Q: What surface does the binder cover? The target is a MarR family winged helix-turn-helix transcriptional regulator from Vibrio, and the design is an 83-residue minibinder.

Target: MNRNSLEQQIAHLTQSIRENISKDLIKRGITLTFYQSLVLFRVAEKTPCTAHDVVVTTKKDKAQITRLVNDLIAIGYLDREPNPADKRQLLLTLTAEGQECYEEIRAIRQKISEKMTQGIAPEQQQQMLSWIQVMENNLSH

Starting design: GLEELEREAMEAAQRFIEKYATPEEREKMREILKEGRIEYLYAAAFLFDDYIDDMDPDEVSPEFLAELYEARRKSLAYLREAA

The predicted pose of the binder on its target:
């Protein structure tokens, strides 16, 4: 297809980012899949965090997020805890081992972010973010 | 050594892909192999991650699960050492 279209170029960039993250996970001996690593990252970045909070950012359905969360619990990186403010709700928290893995994932993502934005001034990066937000809003409505 | 890890990774990944992948996935992997074994094994690892992240393990055979995880384990072991 025509690789000059904006939609196709964004898709290609997204895949490149994913591949770079996954390669760095492997090099560090982190055996999480890409989406397992993303879920761990999202839980660490959001306080408090529920499974619903994770669904919004990953494009996986609720059943898939439940399985990814269960995988991370089985690995020993996440726990579920009751929400003291709402007993109907479960919160996701990192274990000590999960926190250590998150720090490595954060370092990987920071390195890739710096690499991909080389030569783009901070003001231009902010403009790009605003254009992405406009495009996301257009697709929502 | 590293040569043995490469051979084990290639054998397991190729066997899995020939047995279970779609025709489109198999053709894509054949094209990637022309670029090299490292490129092939990274692409295989990404494909295995997709299978793991997208599947319902209760709806696939135990043989598929065992072979998927073994192929992934061998691929990652080689790729980590080759890095």
């Amino acid at each position: 297809m025509n690789r000059n279209s904006l939609e196709q170029q964004i898709a290609h960039l997204t895949q490149s980012i994913r591949e770079n993250i996954s390669k760095d996970l492997i090099k560090r001996g982190i055996t999480l899949t890409f989406y397992q690593s993303l879920v761990l990252f999202r839980v660490a970045e959001k306080t408090p965090c529920t499974a619903h909070d994770v669904v919004v950012t990953t494009k996986k359905d609720k059943a898939q997020i439940t399985r990814l969360v269960n995988d991370l619990i089985a690995i020993g990186y996440l726990d579920r805890e009751p929400n003291p403010a709402d007993k109907r709700q479960l919160l996701l928290t990192l274990t000590a081992e999960g926190q250590e893995c998150y720090e490595e994932i954060r370092a990987i993502r920071q390195k890739i972010s710096e690499k991909m934005t080389q030569g783009i001034a901070p003001e231009q990066q902010q403009q790009m973010l605003s254009w992405i937000q406009v495009m996301e809003n257009n697709l929502s409505h | 050594g590293l040569e043995e890890l490469e051979r084990e990774a290639m054998e397991a990944a190729q066997r899995f892909i020939e047995k279970y992948a779609t025709p489109e996935e198999r053709e894509k992997m054949r094209e990637i192999l022309k670029e090299g074994r490292i490129e092939y094994l990274y692409a295989a690892a990404f494909l295995f991650d997709d299978y793991i992240d997208d599947m319902d393990p209760d709806e696939v055979s135990p043989e598929f699960l065992a072979e998927l995880y073994e192929a992934r384990r061998k691929s990652l072991a080689y790729l980590r050492e080759a890095a």

A: It covers one face of a target helix, from R18 to K27, the following loop through T33, then F34, Y35 and a polar patch of K60, Q64 and R67. Binder helices 3 and 4 supply most contacts. All structures and outcomes here are computed predictions, not measurements.

Q: Each step mutates the incumbent, the best binder so far. What happens with F46Q+D56Q+L76T?

A: Predicted binding is weaker. In helix 3, F46 lies against the target's E19, S22 and K23; glutamine instead hydrogen-bonds to target Q15 and touches R18. In helix 4, threonine keeps L76's contact with target I26 but loses T31. Loop position 56 stays peripheral. The new hydrogen bond may not repay the lost nonpolar contact.

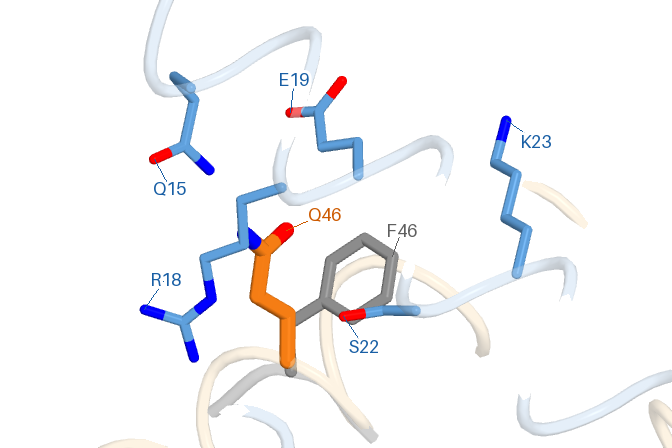
F46Q near target Q15, R18, E19, S22 and K23, with the old side chain gray, the new one orange and target residues blue. The close-ups each come from a single predicted structure, whose polar contacts are dashed; the text counts only contacts that most of the models share.

Q: And Y42A+F46Q+D53T?

A: It ranks far lower, and the binder cannot be placed reliably. Alanine removes the helix 3 ring covering target K23 and I26, while F46 loses its ring too. Threonine replaces an aspartate that hydrogen-bonds to target T33 and the Y35 backbone. Any of these could contribute.

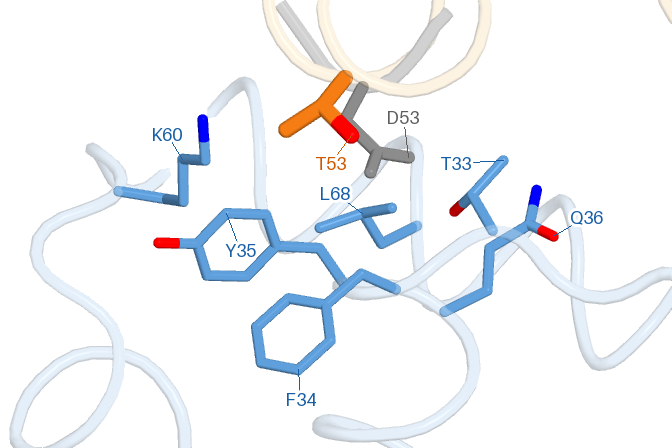
D53T laid onto the incumbent's pose, near target T33, F34 and Y35.

Q: What about D49Q+L76E?

A: Predicted affinity falls sharply, leaving the binding mode uncertain. Binder D49, in helix 3, rests against target T33 and hydrogen-bonds to the F34 backbone, an arrangement the longer glutamine may not fit. Glutamate at 76 would put charge beside nonpolar target I26.

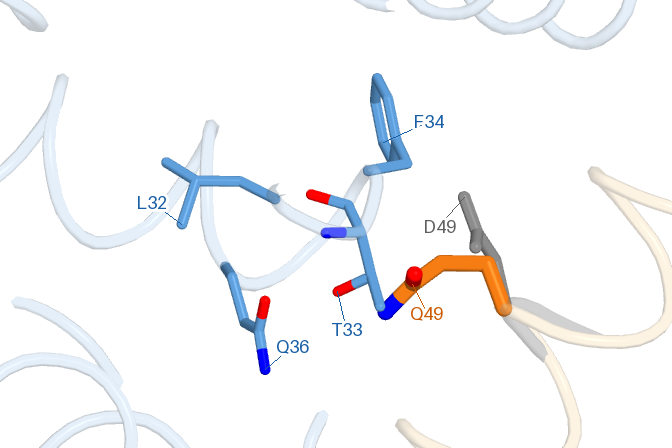
D49Q laid onto the incumbent's pose, beside target L32, T33 and F34.

Q: How does D53V+M55D+L76R fare?

A: It comes out far behind in the prediction, with no dependable placement. Valine cannot make D53's side-chain hydrogen bonds, and arginine brings charge to L76's nonpolar contact. Loop residue M55 binds target R67 through its backbone, so the effect of aspartate there is unclear.

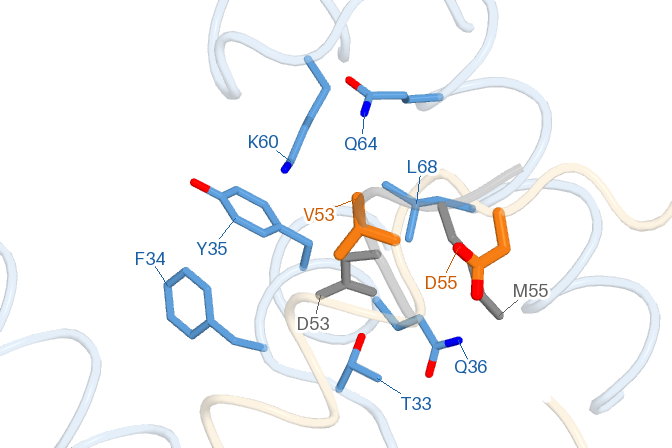
D53V+M55D laid onto the incumbent's pose, near target T33, Y35 and Q64.

Q: Next, Y42E+F46M?

A: This is expected to reduce affinity greatly, and no clear interface emerges. Both rings lying along the target helix disappear. Glutamate could in principle pair with target K23, and methionine remains hydrophobic, but neither offers a broad, flat face.

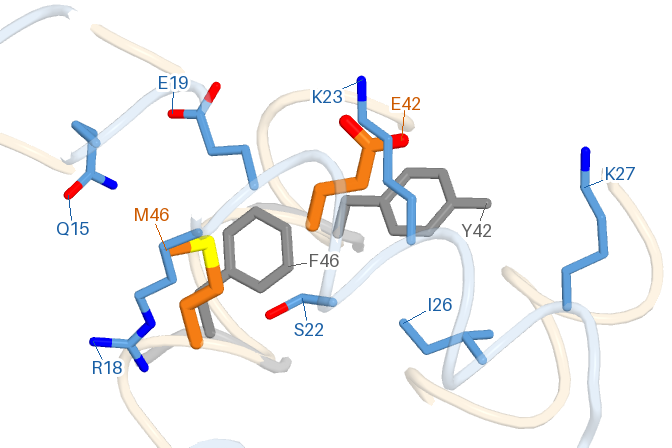
Y42E+F46M beside target E19, S22, K23 and I26.

Q: What does A45I+R80W do?

A: Predicted binding is much weaker. In helix 3, isoleucine firms up alanine's glancing contact with target I26. In helix 4, tryptophan keeps R80's contact with target G29 and adds T31. However, binder D49 loses its bond to the F34 backbone, and binder A83 leaves target K27. The extra bulk may displace the binder.

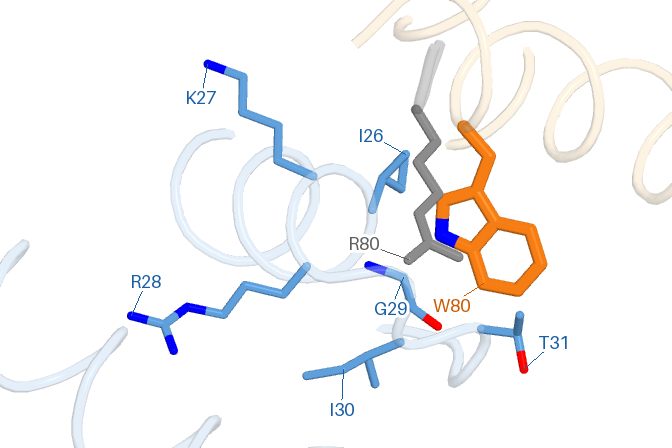
R80W beside target I26, K27, G29 and T31.

Q: And A45Y+D49F?

A: The variant ranks far lower, and its position is unresolved. Tyrosine may crowd the space between binder A45 and target I26, while phenylalanine cannot reproduce D49's hydrogen bond to the target backbone.

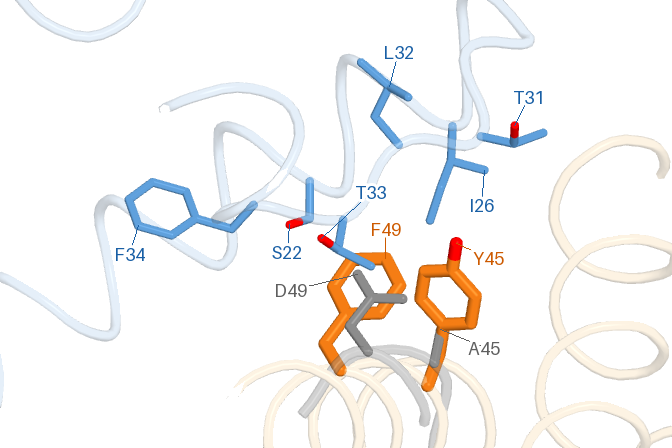
A45Y+D49F near target I26, T33 and F34.

Q: What about Y42H+D49M+L76M?

A: Predicted affinity drops steeply, with no trustworthy complex. Histidine offers target K23 and I26 a smaller, more polar ring. Methionine gives up aspartate's hydrogen bonding at 49 and leucine's branched shape at 76. Their individual costs cannot be separated.

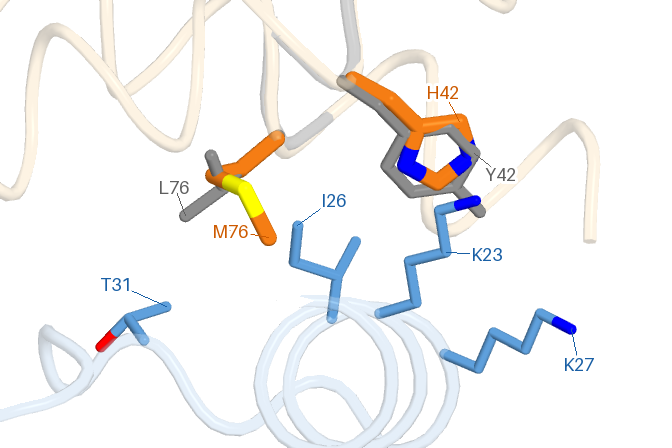
Y42H+L76M laid onto the incumbent's pose, by target K23, I26 and T31.

Q: How about A66R+R80H?

A: It comes out ahead in the prediction and becomes the incumbent. Where R80 only touches target G29, histidine hydrogen-bonds to the K27 and G29 backbone and also meets R28. A compact polar ring plausibly suits the exposed backbone where the target helix ends. Binder position 66, in helix 4, makes no lasting contact either way, though an indirect contribution is possible.

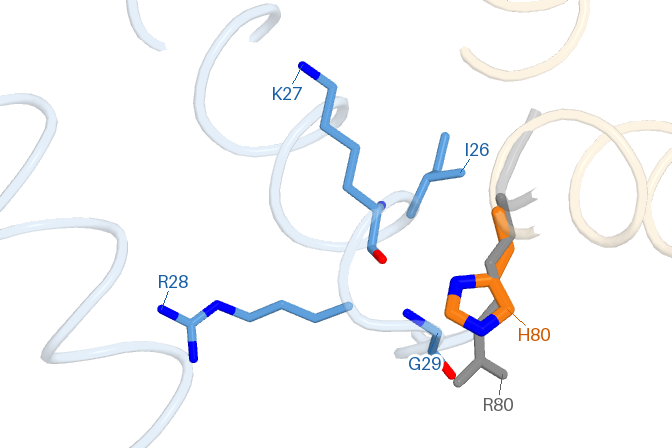
R80H beside target K27, R28 and G29.

Q: What happens with L5E+D54N+M55Y?

A: Predicted binding is stronger, so all three mutations carry forward. Tyrosine lies against target R67, where methionine offers a backbone hydrogen bond. The backbones of binder I52 and D53 now bond to R67, while binder P57 loses contact with it. Asparagine gives up D54's salt bridge to target K60 and hydrogen bond to Q64, only grazing Q64 and R67. Position 5, in helix 1, stays off the interface. Better engagement of R67 may outweigh the losses.

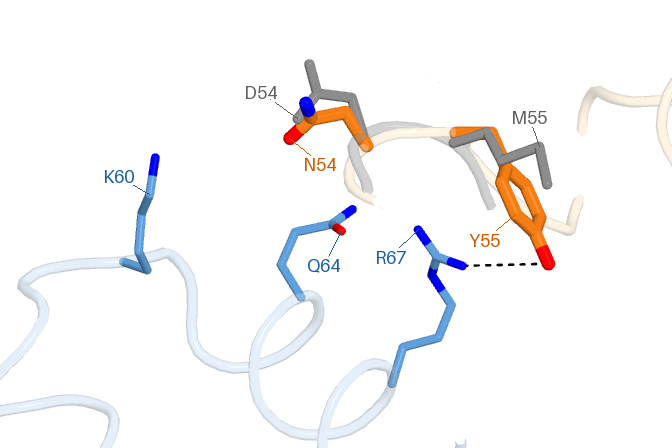
D54N+M55Y near target K60, Q64 and R67.

Q: And F46D+R72L+L76H?

A: This ranks much lower, without a credible bound arrangement. Aspartate replaces a ring with negative charge near target E19. Leucine cannot make the hydrogen bonds from binder R72, in helix 4, to the target's T31 and L32 backbone. Histidine makes the contact with I26 more polar.

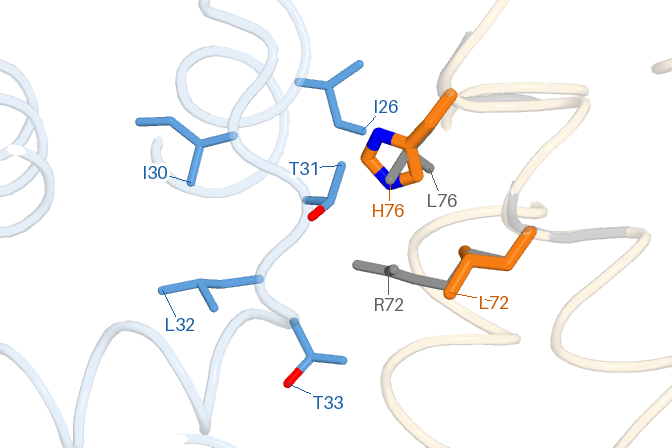
R72L+L76H laid onto the incumbent's pose, near target I26, T31 and L32.

Q: What about D53F+P57R+E67L?

A: The combination is expected to enhance affinity and becomes the incumbent. Phenylalanine trades D53's hydrogen bonds to target T33, Y35 and R67 for contact with Y35, K60, Q64 and L68, plus a backbone bond to Q64. The ring appears to fill a partly nonpolar recess. Binder D50 gains a hydrogen bond to target Y35, F46 a backbone bond to R18, and R72 a contact with T33. The new loop arginine at 57 sits near target R67, a potential repulsion, and binder position 67 stays clear of the target. The ring is the likeliest explanation, but is not tested alone.

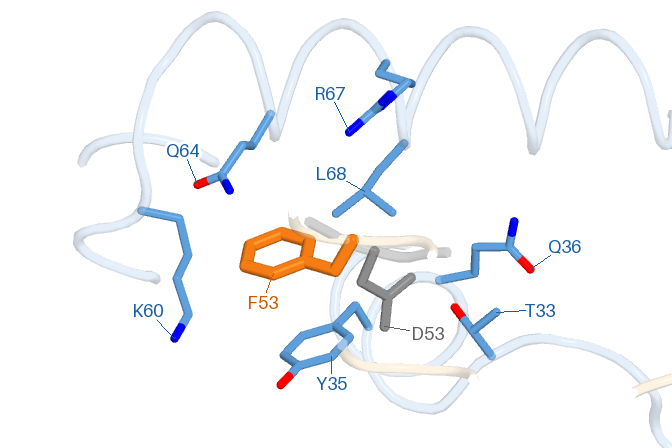
D53F among target Y35, K60, Q64 and L68.

Q: How does D49M+F53D fare?

A: Predicted affinity falls a long way, and the docking is uncertain. Aspartate at 53 withdraws the ring from target Y35 and L68. Earlier incumbents tolerate that aspartate, which casts suspicion on losing D49's bond to the target's F34 backbone as well.

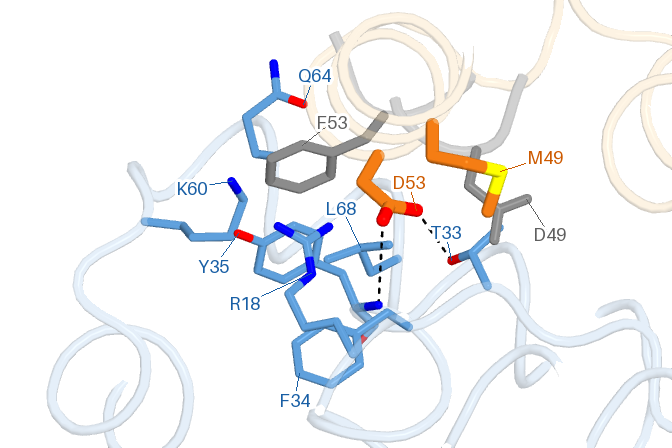
D49M+F53D near target T33, F34, Y35 and L68.

Q: Next, D50N+R72Q+L76N?

A: It lands far behind in the prediction, with no settled placement. Neutralizing D50, in helix 3, removes its salt bridge to target R18. Glutamine may be too short for R72's backbone bonds, and asparagine is a poor nonpolar partner for target I26.

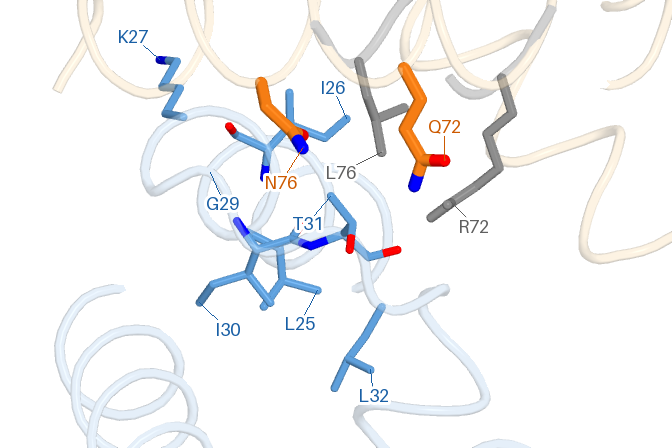
R72Q+L76N laid onto the incumbent's pose, near target I26, T31 and L32.

Q: And F53Y+Y55Q+L79K?

A: Predicted binding is far weaker, and the interface is ill defined. The added hydroxyl at 53 may not fit near target L68. Glutamine removes the ring against target R67, and lysine puts charge where L79, in helix 4, meets target I26.

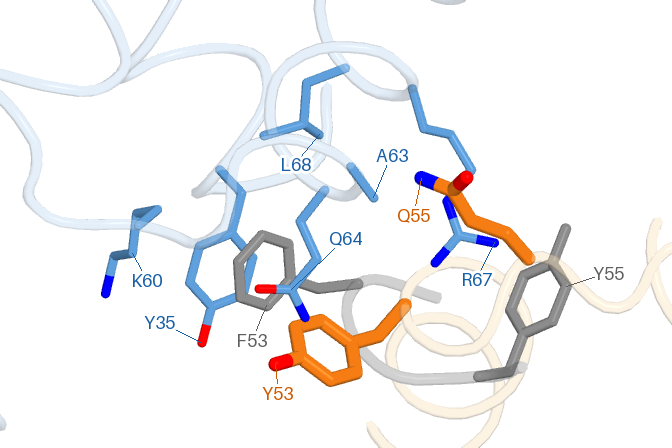
F53Y+Y55Q laid onto the incumbent's pose, near target Y35, Q64, R67 and L68.

Q: What does D49F+D50E+F53M do?

A: It is expected to reduce affinity substantially, and no reliable complex forms in the model. Position 49 again loses its hydrogen-bonding group. Glutamate retains D50's charge but may overreach target R18 and Y35, while methionine may fill the recess less well than F53.

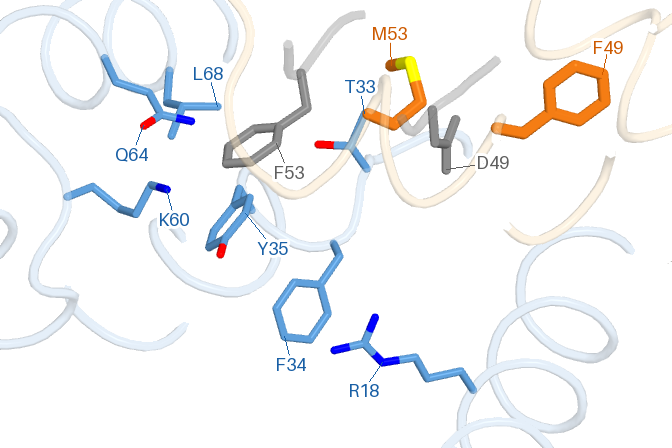
D49F+F53M near target T33, F34, Y35 and L68.

Q: What about R57D+L79I?

A: This ranks far lower, with the binder's position in doubt. Aspartate should relieve the repulsion with target R67, and isoleucine remains a nonpolar partner for target I26, so the contacts do not explain the result.

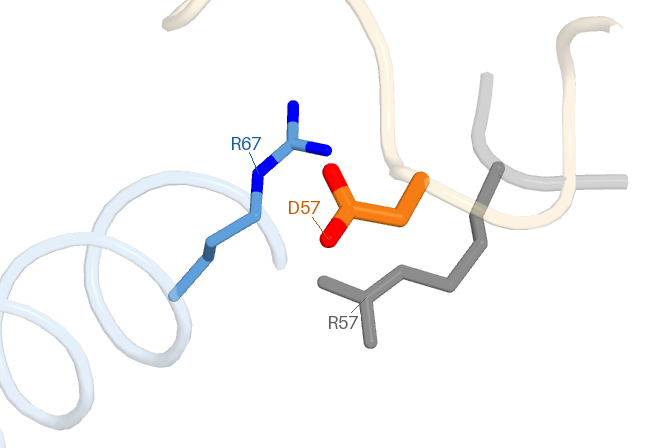
R57D laid onto the incumbent's pose, beside target R67.

Q: Which design is best overall?

A: The incumbent carrying L5E+D53F+D54N+M55Y+P57R+A66R+E67L+R80H. Its predicted binding is far stronger than the starting design's, and its interface is modelled with confidence. In that complex, binder N54 hydrogen-bonds to target Q64, and Y55's backbone to R67.

Final design: GLEEEEREAMEAAQRFIEKYATPEEREKMREILKEGRIEYLYAAAFLFDDYIFNYDRDEVSPEFLRLLYEARRKSLAYLHEAA

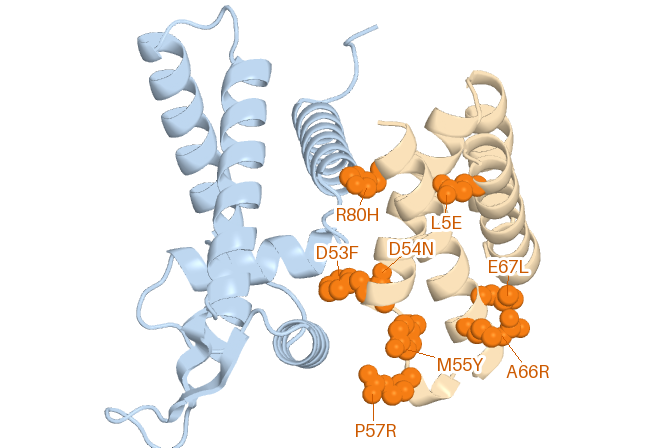
The final complex, with the target pale blue, the binder pale orange and side chains differing from the start as orange spheres.

Q: What does this target want from a binder?

A: The predictions favor nonpolar cover for the target helix: rings at binder positions 42 and 46, and leucines at 76 and 79 against target I26. They favor precise polar anchors beside it, with binder D49 reaching the F34 backbone, D50 pairing with R18, and R72 reaching the T31 and L32 backbone. The higher-ranking designs add histidine at 80 for the target helix's end, tyrosine at 55 against target R67, and phenylalanine at 53 by target Y35 and L68.

They disfavor polar or charged replacements for the side chains covering I26, extra bulk at 45, and changes to the anchors. Because every mutation comes in combination, these preferences are inferences, and even conservative swaps cannot be assumed safe.